User: What surface does this minibinder cover? The target is a DUF402 domain-containing protein from unclassified Chloroflexota.

Target: MIGRRIRVCSTKYDGSPHWEFDSWFVLKEGSLLITQEFAGHEYQTWNGPWTTPYHTRNHFWSDRWYNVIRCELPQGGGLHSWYCNIATPAQFDGETIRYVDLDLDVIVPAQGEPQVLDEDDFLENSERMGYPPEVIAQARRAVQELLSLARDGRLPFEER

Starting binder: MENKEMAEFLSKFLEKLFEENPEVKNDKDFRYELTFVAADIISFLLYSDDFGDNPEKFKDFLEDRKQKFIDLLKEKGLYDEYVKRVKALK

In silico complex, binder last:
């Protein structure tokens, strides 16, 4: 099954569409599911189609409140960064990965300090869409967990 | 040999390799690295049209991953078995 097609569908907390795209299976072990796309791949977003400049390897967990995209430069430039989405744990039915985006993002560069993004959007959307206190707590814990994993060079950040 | 046939061979080769070699299967770092390298090769073989329109990038990418795959197999003494099974495809 390496290379079989997997659909990825995400929404915002209010159920509105966010992103939808094809990805390709790499491995599944315990709660971890890894899929990939390649430079030039097209994604359907709420704002129309978008194409990635990177080779991407996605890490989804059925029990963690984030998913992580490893971004590699396609022309031998090597590892660029990891893009970490704060989101509900991924649900996978064997064909489709589904999760809810929770606005916060963490960028982990190949070298240098991680950055937490979109805190203002998170605060606004948590109020407007009514995030429960437990969802807010999980999202904040997820950010701290990602920063700790990046600092320690643990999966998916072993290359740091 | 056709790209689809080679892609199916590589996927089955990995599955059988780990099933038959518990010491290799239990080396998680090696298993993941070998699997990622193989997945890049398999995806290129199956979906090269999706890699854009620069054939020089595809050539270098595939050759780099093939060499990494060979080097990893040699590290565990598995390359001769790989060559034997590739020859058996004929």
């Amino acid at each position: 099954m390496i290379g079989r097609r997997i659909r990825v569908c995400s929404t915002k907390y209010d159920g509105s569409p966010h992103w939808e795209f094809d990805s390709w299976f790499v491995l599944k072990e315990g709660s971890l599911l890894i899929t990939q796309e390649f430079a030039g791949h097209e994604y359907q977003t709420w704002n129309g189609p978008w194409t990635t400049p990177y080779h991407t390897r996605n890490h989804f967990w059925s029990d963690r409140w984030y998913n992580v995209i490893r971004c590699e430069l396609p022309q031998g430039g090597g590892l660029h960064s990891w893009y970490c989405n704060i989101a509900t744990p991924a649900q996978f039915d064997g064909e489709t990965i589904r999760y809810v985006d929770l606005d916060l993002d963490v960028i982990v560069p190949a070298q240098g300090e991680p950055q937490v993004l979109d805190e203002d959007d998170f605060l606004e959307n948590s109020e407007r869409m009514g995030y429960p206190p437990e969802v807010i707590a999980q999202a904040r814990r997820a950010v701290q967990e990602l920063l700790s994993l990046a600092r320690d060079g643990r999966l998916p950040f072993e290359e740091r | 040999m056709e790209n689809k046939e080679m892609a199916e061979f590589l996927s089955k080769f990995l599955e059988k390799l780990f099933e038959e070699n518990p010491e290799v299967k239990n080396d998680k770092d090696f298993r993941y690295e070998l699997t990622f390298v193989a997945a890049d090769i398999i995806s290129f073989l199956l979906y090269s049209d999706d890699f854009g329109d620069n054939p020089e990038k595809f050539k270098d990418f595939l050759e780099d991953r093939k060499q990494k795959f060979i080097d990893l197999l040699k590290e565990k003494g598995l390359y001769d078995e790989y060559v034997k099974r590739v020859k058996a495809l004929k």

Expert: It covers a patch of strands and adjoining loops, where the target's V26, L27, I34 and F38 offer nonpolar surface, bordered by charged E29, R57 and E72. The binder's third helix makes most of the contacts, helped by the fourth. All structures and binding effects here are computed, with no experimental measurements behind them. Each variant is compared with the template, the best design so far.

User: What does S11N do in the first helix?

Expert: It is predicted to boost binding. Serine only grazes the target's M1 and I2, whereas asparagine rests against both and hydrogen-bonds to the I2 backbone. The longer amide side chain probably helps by reaching that backbone. S11N joins the template.

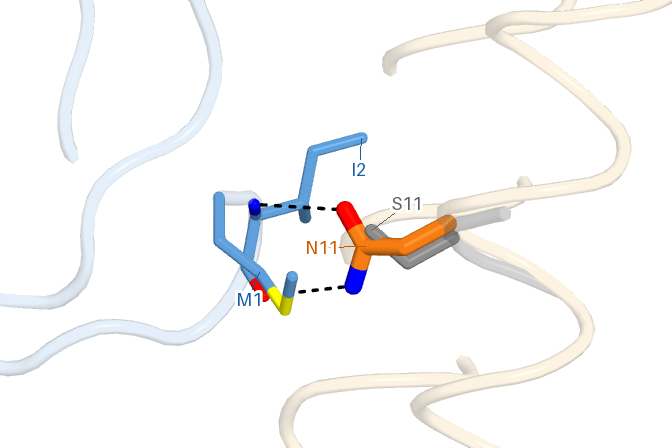
S11N beside the target's M1 and I2, with the old side chain gray, the new one orange and target residues blue. These views use one predicted model apiece and draw its polar contacts as dashes; the text follows the consensus of the predictions, so the two can differ.

User: And F51W, in the third helix?

Expert: Predicted affinity hardly moves. Either ring lies against the target's F38, and the larger one finds no new partner. The template keeps F51.

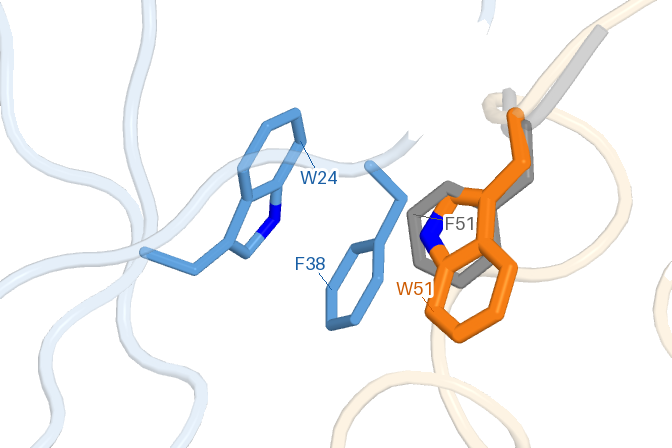
F51W with the target's W24 and F38.

User: How does F36D/S43M fare in that helix?

Expert: Predicted affinity falls, so the pair is dropped. The binder's F36 covers the target's V26, L27, I34 and R57. Aspartate forms a salt bridge and a backbone hydrogen bond with R57 but abandons the nonpolar residues. Methionine at 43 trades serine's hydrogen bond to the target's Q36 for packing on W24 and Q36, still touching F38.

Elsewhere, the binder's D40 pairs with the target's R57, while its F61 and R65 lose F38 and E72, respectively. Uncovering the hydrophobic patch is a plausible cause, though neither mutation is tested alone.

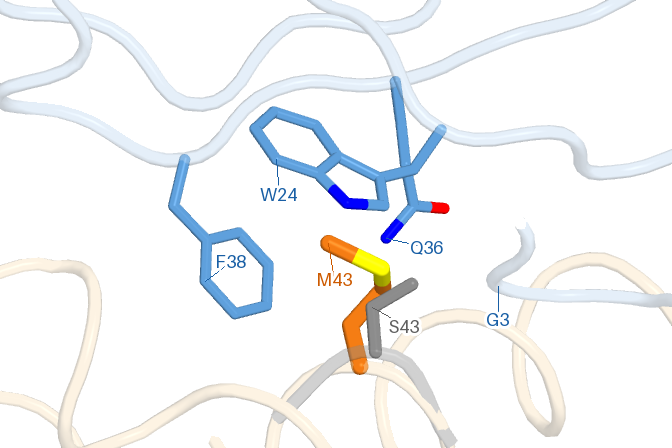
S43M with the target's G3, W24, Q36 and F38.

User: What about L46F, also in the third helix?

Expert: This is predicted to be neutral. Leucine barely reaches the target's G3 and phenylalanine settles against it, but glycine presumably offers little surface to bury. L46 stays.

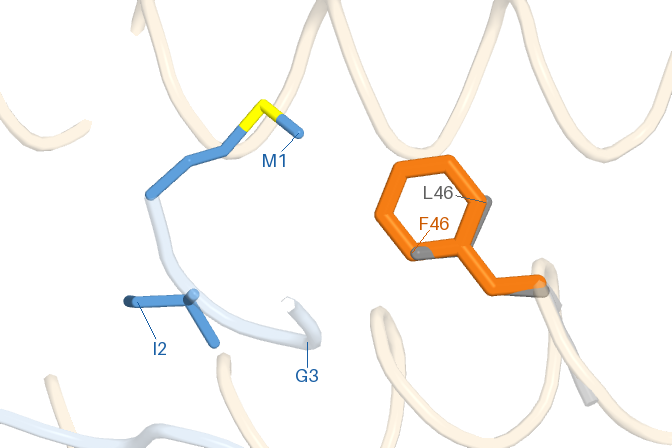
L46F near the target's M1, I2 and G3.

User: What happens with Y32I, earlier in that helix?

Expert: It is a poorer predicted binder and is discarded. Tyrosine lies across the target's L27, E29 and L32 and hydrogen-bonds to E29, while isoleucine retains only L27. A short, branched side chain seems unable to span this surface. The binder's D29 also moves away from the target's E158, but easing that like-charge approach apparently does not compensate.

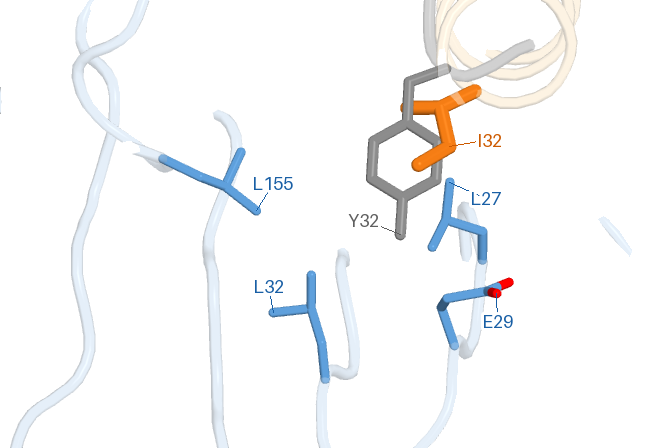
Y32I with the target's L27, E29 and L32.

User: And Y47W/F61N, across the third and fourth helices?

Expert: The pair scores level with the template and is not kept. Tyrosine 47 touches the target's W24 and hydrogen-bonds to the G3 backbone; tryptophan contacts F38 instead. Asparagine 61 gives up phenylalanine's packing on the target's F38 and H55, only brushing H55, E72 and G76. The binder's F58 also comes against F38, so the new contacts may offset the losses.

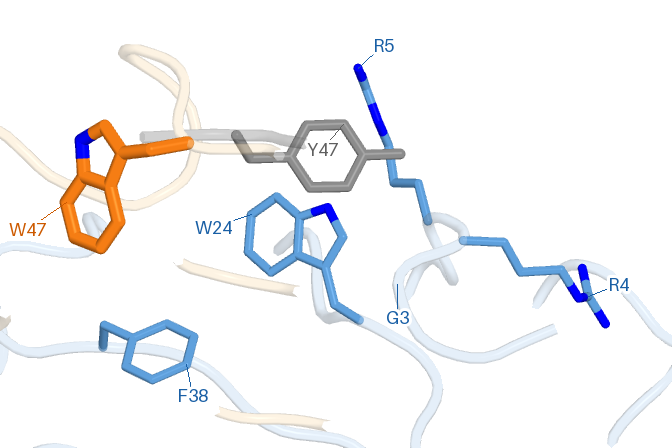
Y47W among the target's G3, R4, R5, W24 and F38.

User: What does D40E do in the third helix?

Expert: Predicted binding is essentially unchanged. Aspartate skims the target's Q36 and F38. The longer glutamate packs against F38 and forms a salt bridge with R57, but also approaches the negative E72, so attraction and repulsion may cancel. It is not adopted.

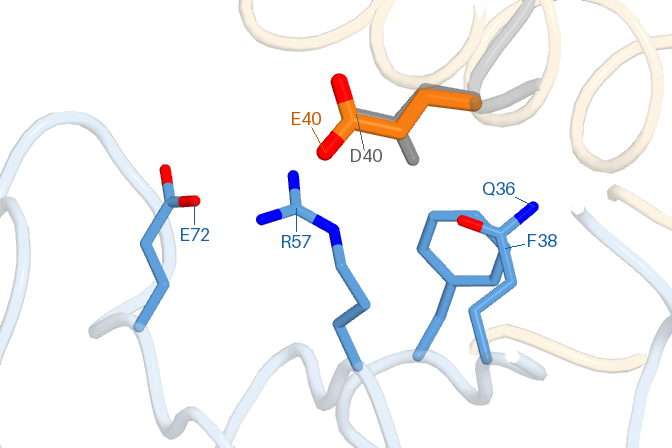
D40E with the target's Q36, F38, R57 and E72.

User: How about D40P/F58L?

Expert: This variant scores above the template. Proline fits against the target's Q36 and F38, which aspartate hardly touches. In the fourth helix, phenylalanine 58 contacts the target's A39 and H55, whereas leucine contacts F38.

The third helix also shifts its contacts. The binder's T35 gains the target's V26, I42 gains G3, and S43 hydrogen-bonds to the G3 backbone and leaves F38. The binder's A39 and S43 lose their hydrogen bonds to Q36. Closer nonpolar packing around F38 may explain the gain, though this comparison cannot divide the credit. Both mutations join S11N in the template.

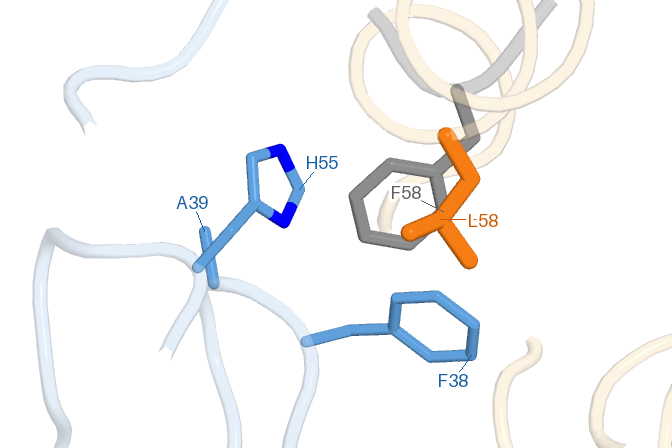
F58L with the target's F38, A39 and H55.

User: What about D50E, in the third helix?

Expert: It makes no appreciable difference to predicted affinity. Both acids form a salt bridge with the target's R5, so either length seems to serve. D50 remains.

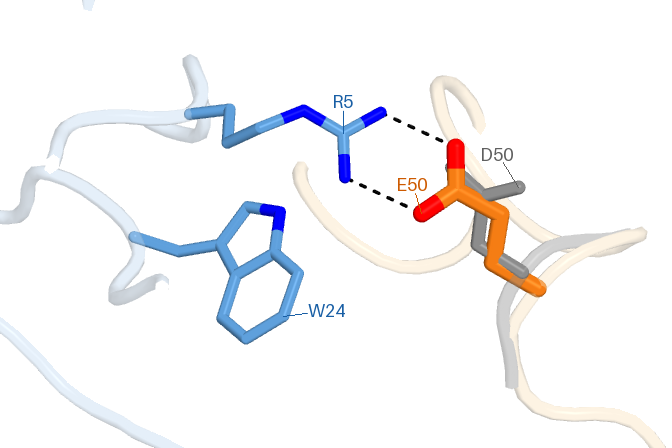
D50E near the target's R5 and W24.

User: And S43I/F61Y?

Expert: The combination is predicted to be neutral and is set aside. Isoleucine loses serine's contact and hydrogen bond with the target's G3, keeps W24, and adds Q36 and F38. Tyrosine 61 preserves the packing on F38 and H55, and also touches and hydrogen-bonds to E72.

The binder's Y47 gains a hydrogen bond to the G3 backbone but leaves R4, while T35 leaves V26 and I42 leaves G3. These exchanges appear to balance.

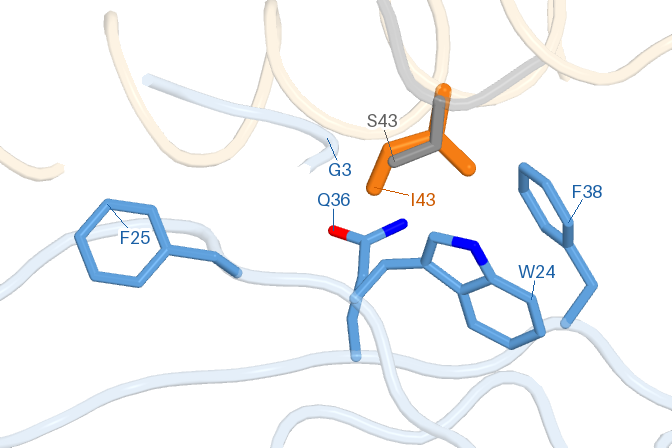
S43I with the target's G3, W24, Q36 and F38.

User: What does Y32F do?

Expert: It scores about the same as the template, which keeps Y32. Phenylalanine loses the hydrogen bond to the target's E29 but still covers L27 and E29, and reaches L32, which tyrosine misses in this template. Set beside Y32I, this suggests the ring matters more than its hydroxyl.

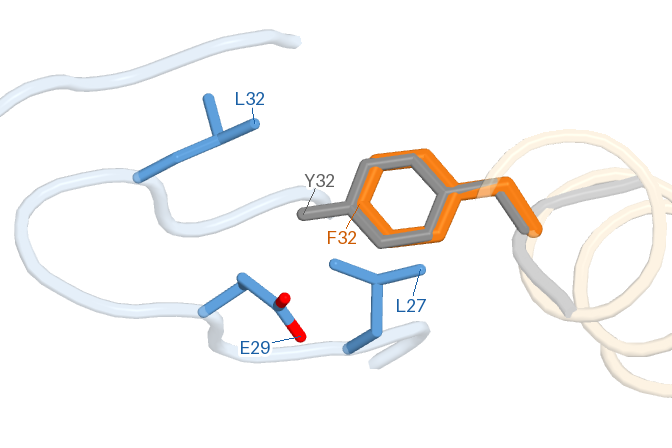
Y32F with the target's L27, E29 and L32.

User: How does T35I/F61Y compare?

Expert: Predicted affinity holds steady, and neither mutation is kept. Isoleucine touches the target's V26 and L27 just as threonine does, and either ring at 61 meets F38 and H55. The binder's L46 gains the target's M1, while S43 stops packing on G3 and R65 loses its salt bridge with E72. Extra hydrophobicity at 35 shows no benefit in this pairing.

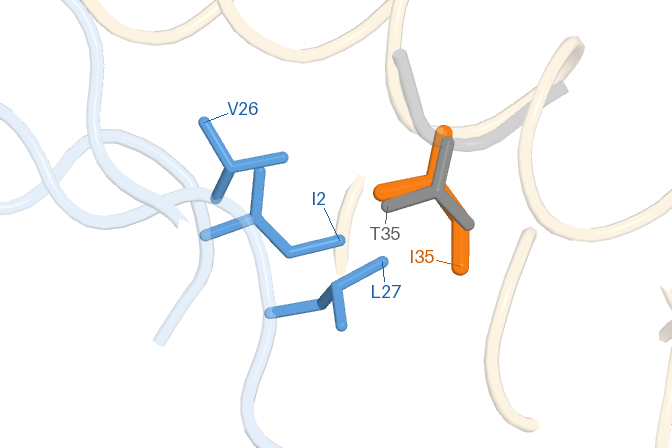
T35I near the target's I2, V26 and L27.

User: What about P40N?

Expert: It is predicted to diminish binding, so proline stays. Asparagine still touches the target's F38 but swaps packing on Q36 for a hydrogen bond. The binder's A39 and S43 regain their hydrogen bonds to Q36, and S43 returns to F38. Meanwhile T35 loses V26, I42 loses G3, and S43 loses its bond to the G3 backbone.

This largely reverses the rearrangement seen with D40P/F58L, even though L58 remains. Proline therefore seems to contribute in its own right, perhaps through its compact ring or by shaping the helix.

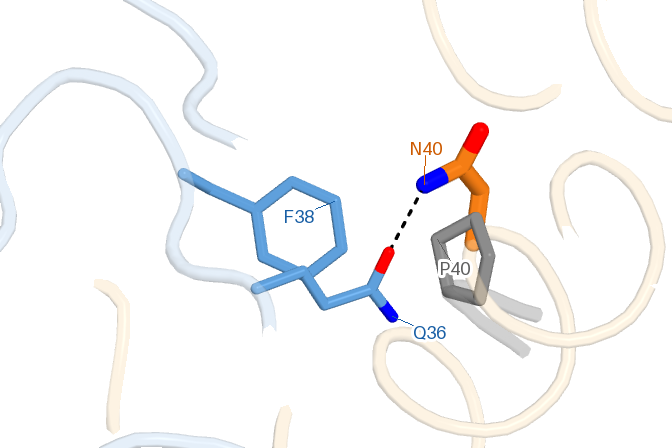
P40N with the target's Q36 and F38.

User: And F61Y alone?

Expert: Predicted binding is neither better nor poorer, and F61 stays. Tyrosine keeps the contacts with the target's F38 and H55. The binder's R65 again loses its salt bridge with E72, suggesting that this pairing contributes little.

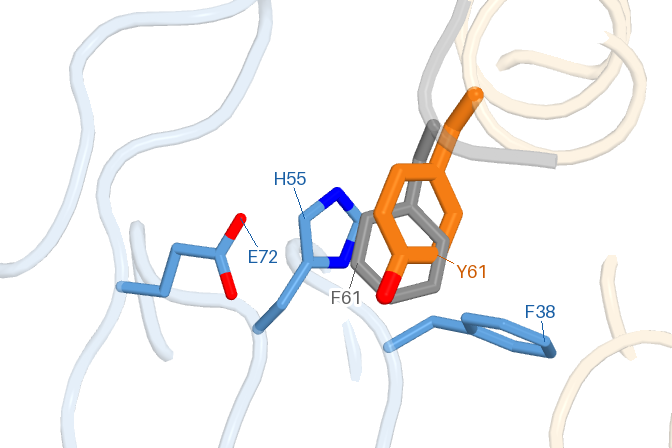
F61Y with the target's F38, H55 and E72.

User: What happens with Y32F/L62I?

Expert: It scores on a par with the template and is not carried forward. Phenylalanine again gives up the hydrogen bond to the target's E29 and adds L32. In the fourth helix, isoleucine touches the target's F38 as leucine does. The binder's I42 and S43 leave G3, while its A39 and S43 hydrogen-bond to Q36. That resembles the shift with P40N, so the shift alone probably does not explain that variant's predicted loss.

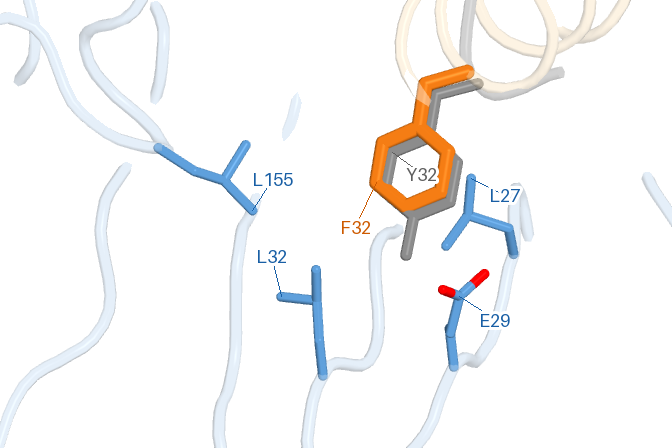
Y32F, from Y32F/L62I, with the target's L27, E29 and L32.

User: Which design comes out best overall?

Expert: S11N/D40P/F58L is a better predicted binder than the starting design, and its interface is modelled with confidence.

Final binder: MENKEMAEFLNKFLEKLFEENPEVKNDKDFRYELTFVAAPIISFLLYSDDFGDNPEKLKDFLEDRKQKFIDLLKEKGLYDEYVKRVKALK

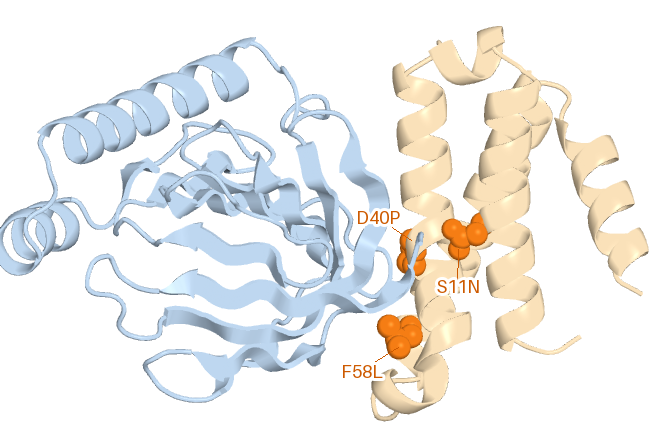
The final complex, with the target pale blue, the binder pale orange and the side chains that differ from the start as orange spheres.

User: What does this target want from a binder?

Expert: The predictions favor nonpolar coverage of the strands and of the target's F38. That means an aromatic ring at binder position 32, over L27 and E29, and probably phenylalanine at 36, over V26, L27 and I34. Proline is favored at 40, against Q36 and F38, with the binder's F51, L58, F61 and L62 also surrounding F38. At the edge, asparagine at 11 reaches the target's I2 backbone, and either acid at 50 pairs with R5.

The changes to avoid are isoleucine at 32, asparagine in place of proline at 40, and F36D/S43M. Larger side chains at 46 and 51 or a hydroxyl at 61 bring no predicted gain, and neither does a new salt bridge from position 40 that also puts an acid near the target's E72.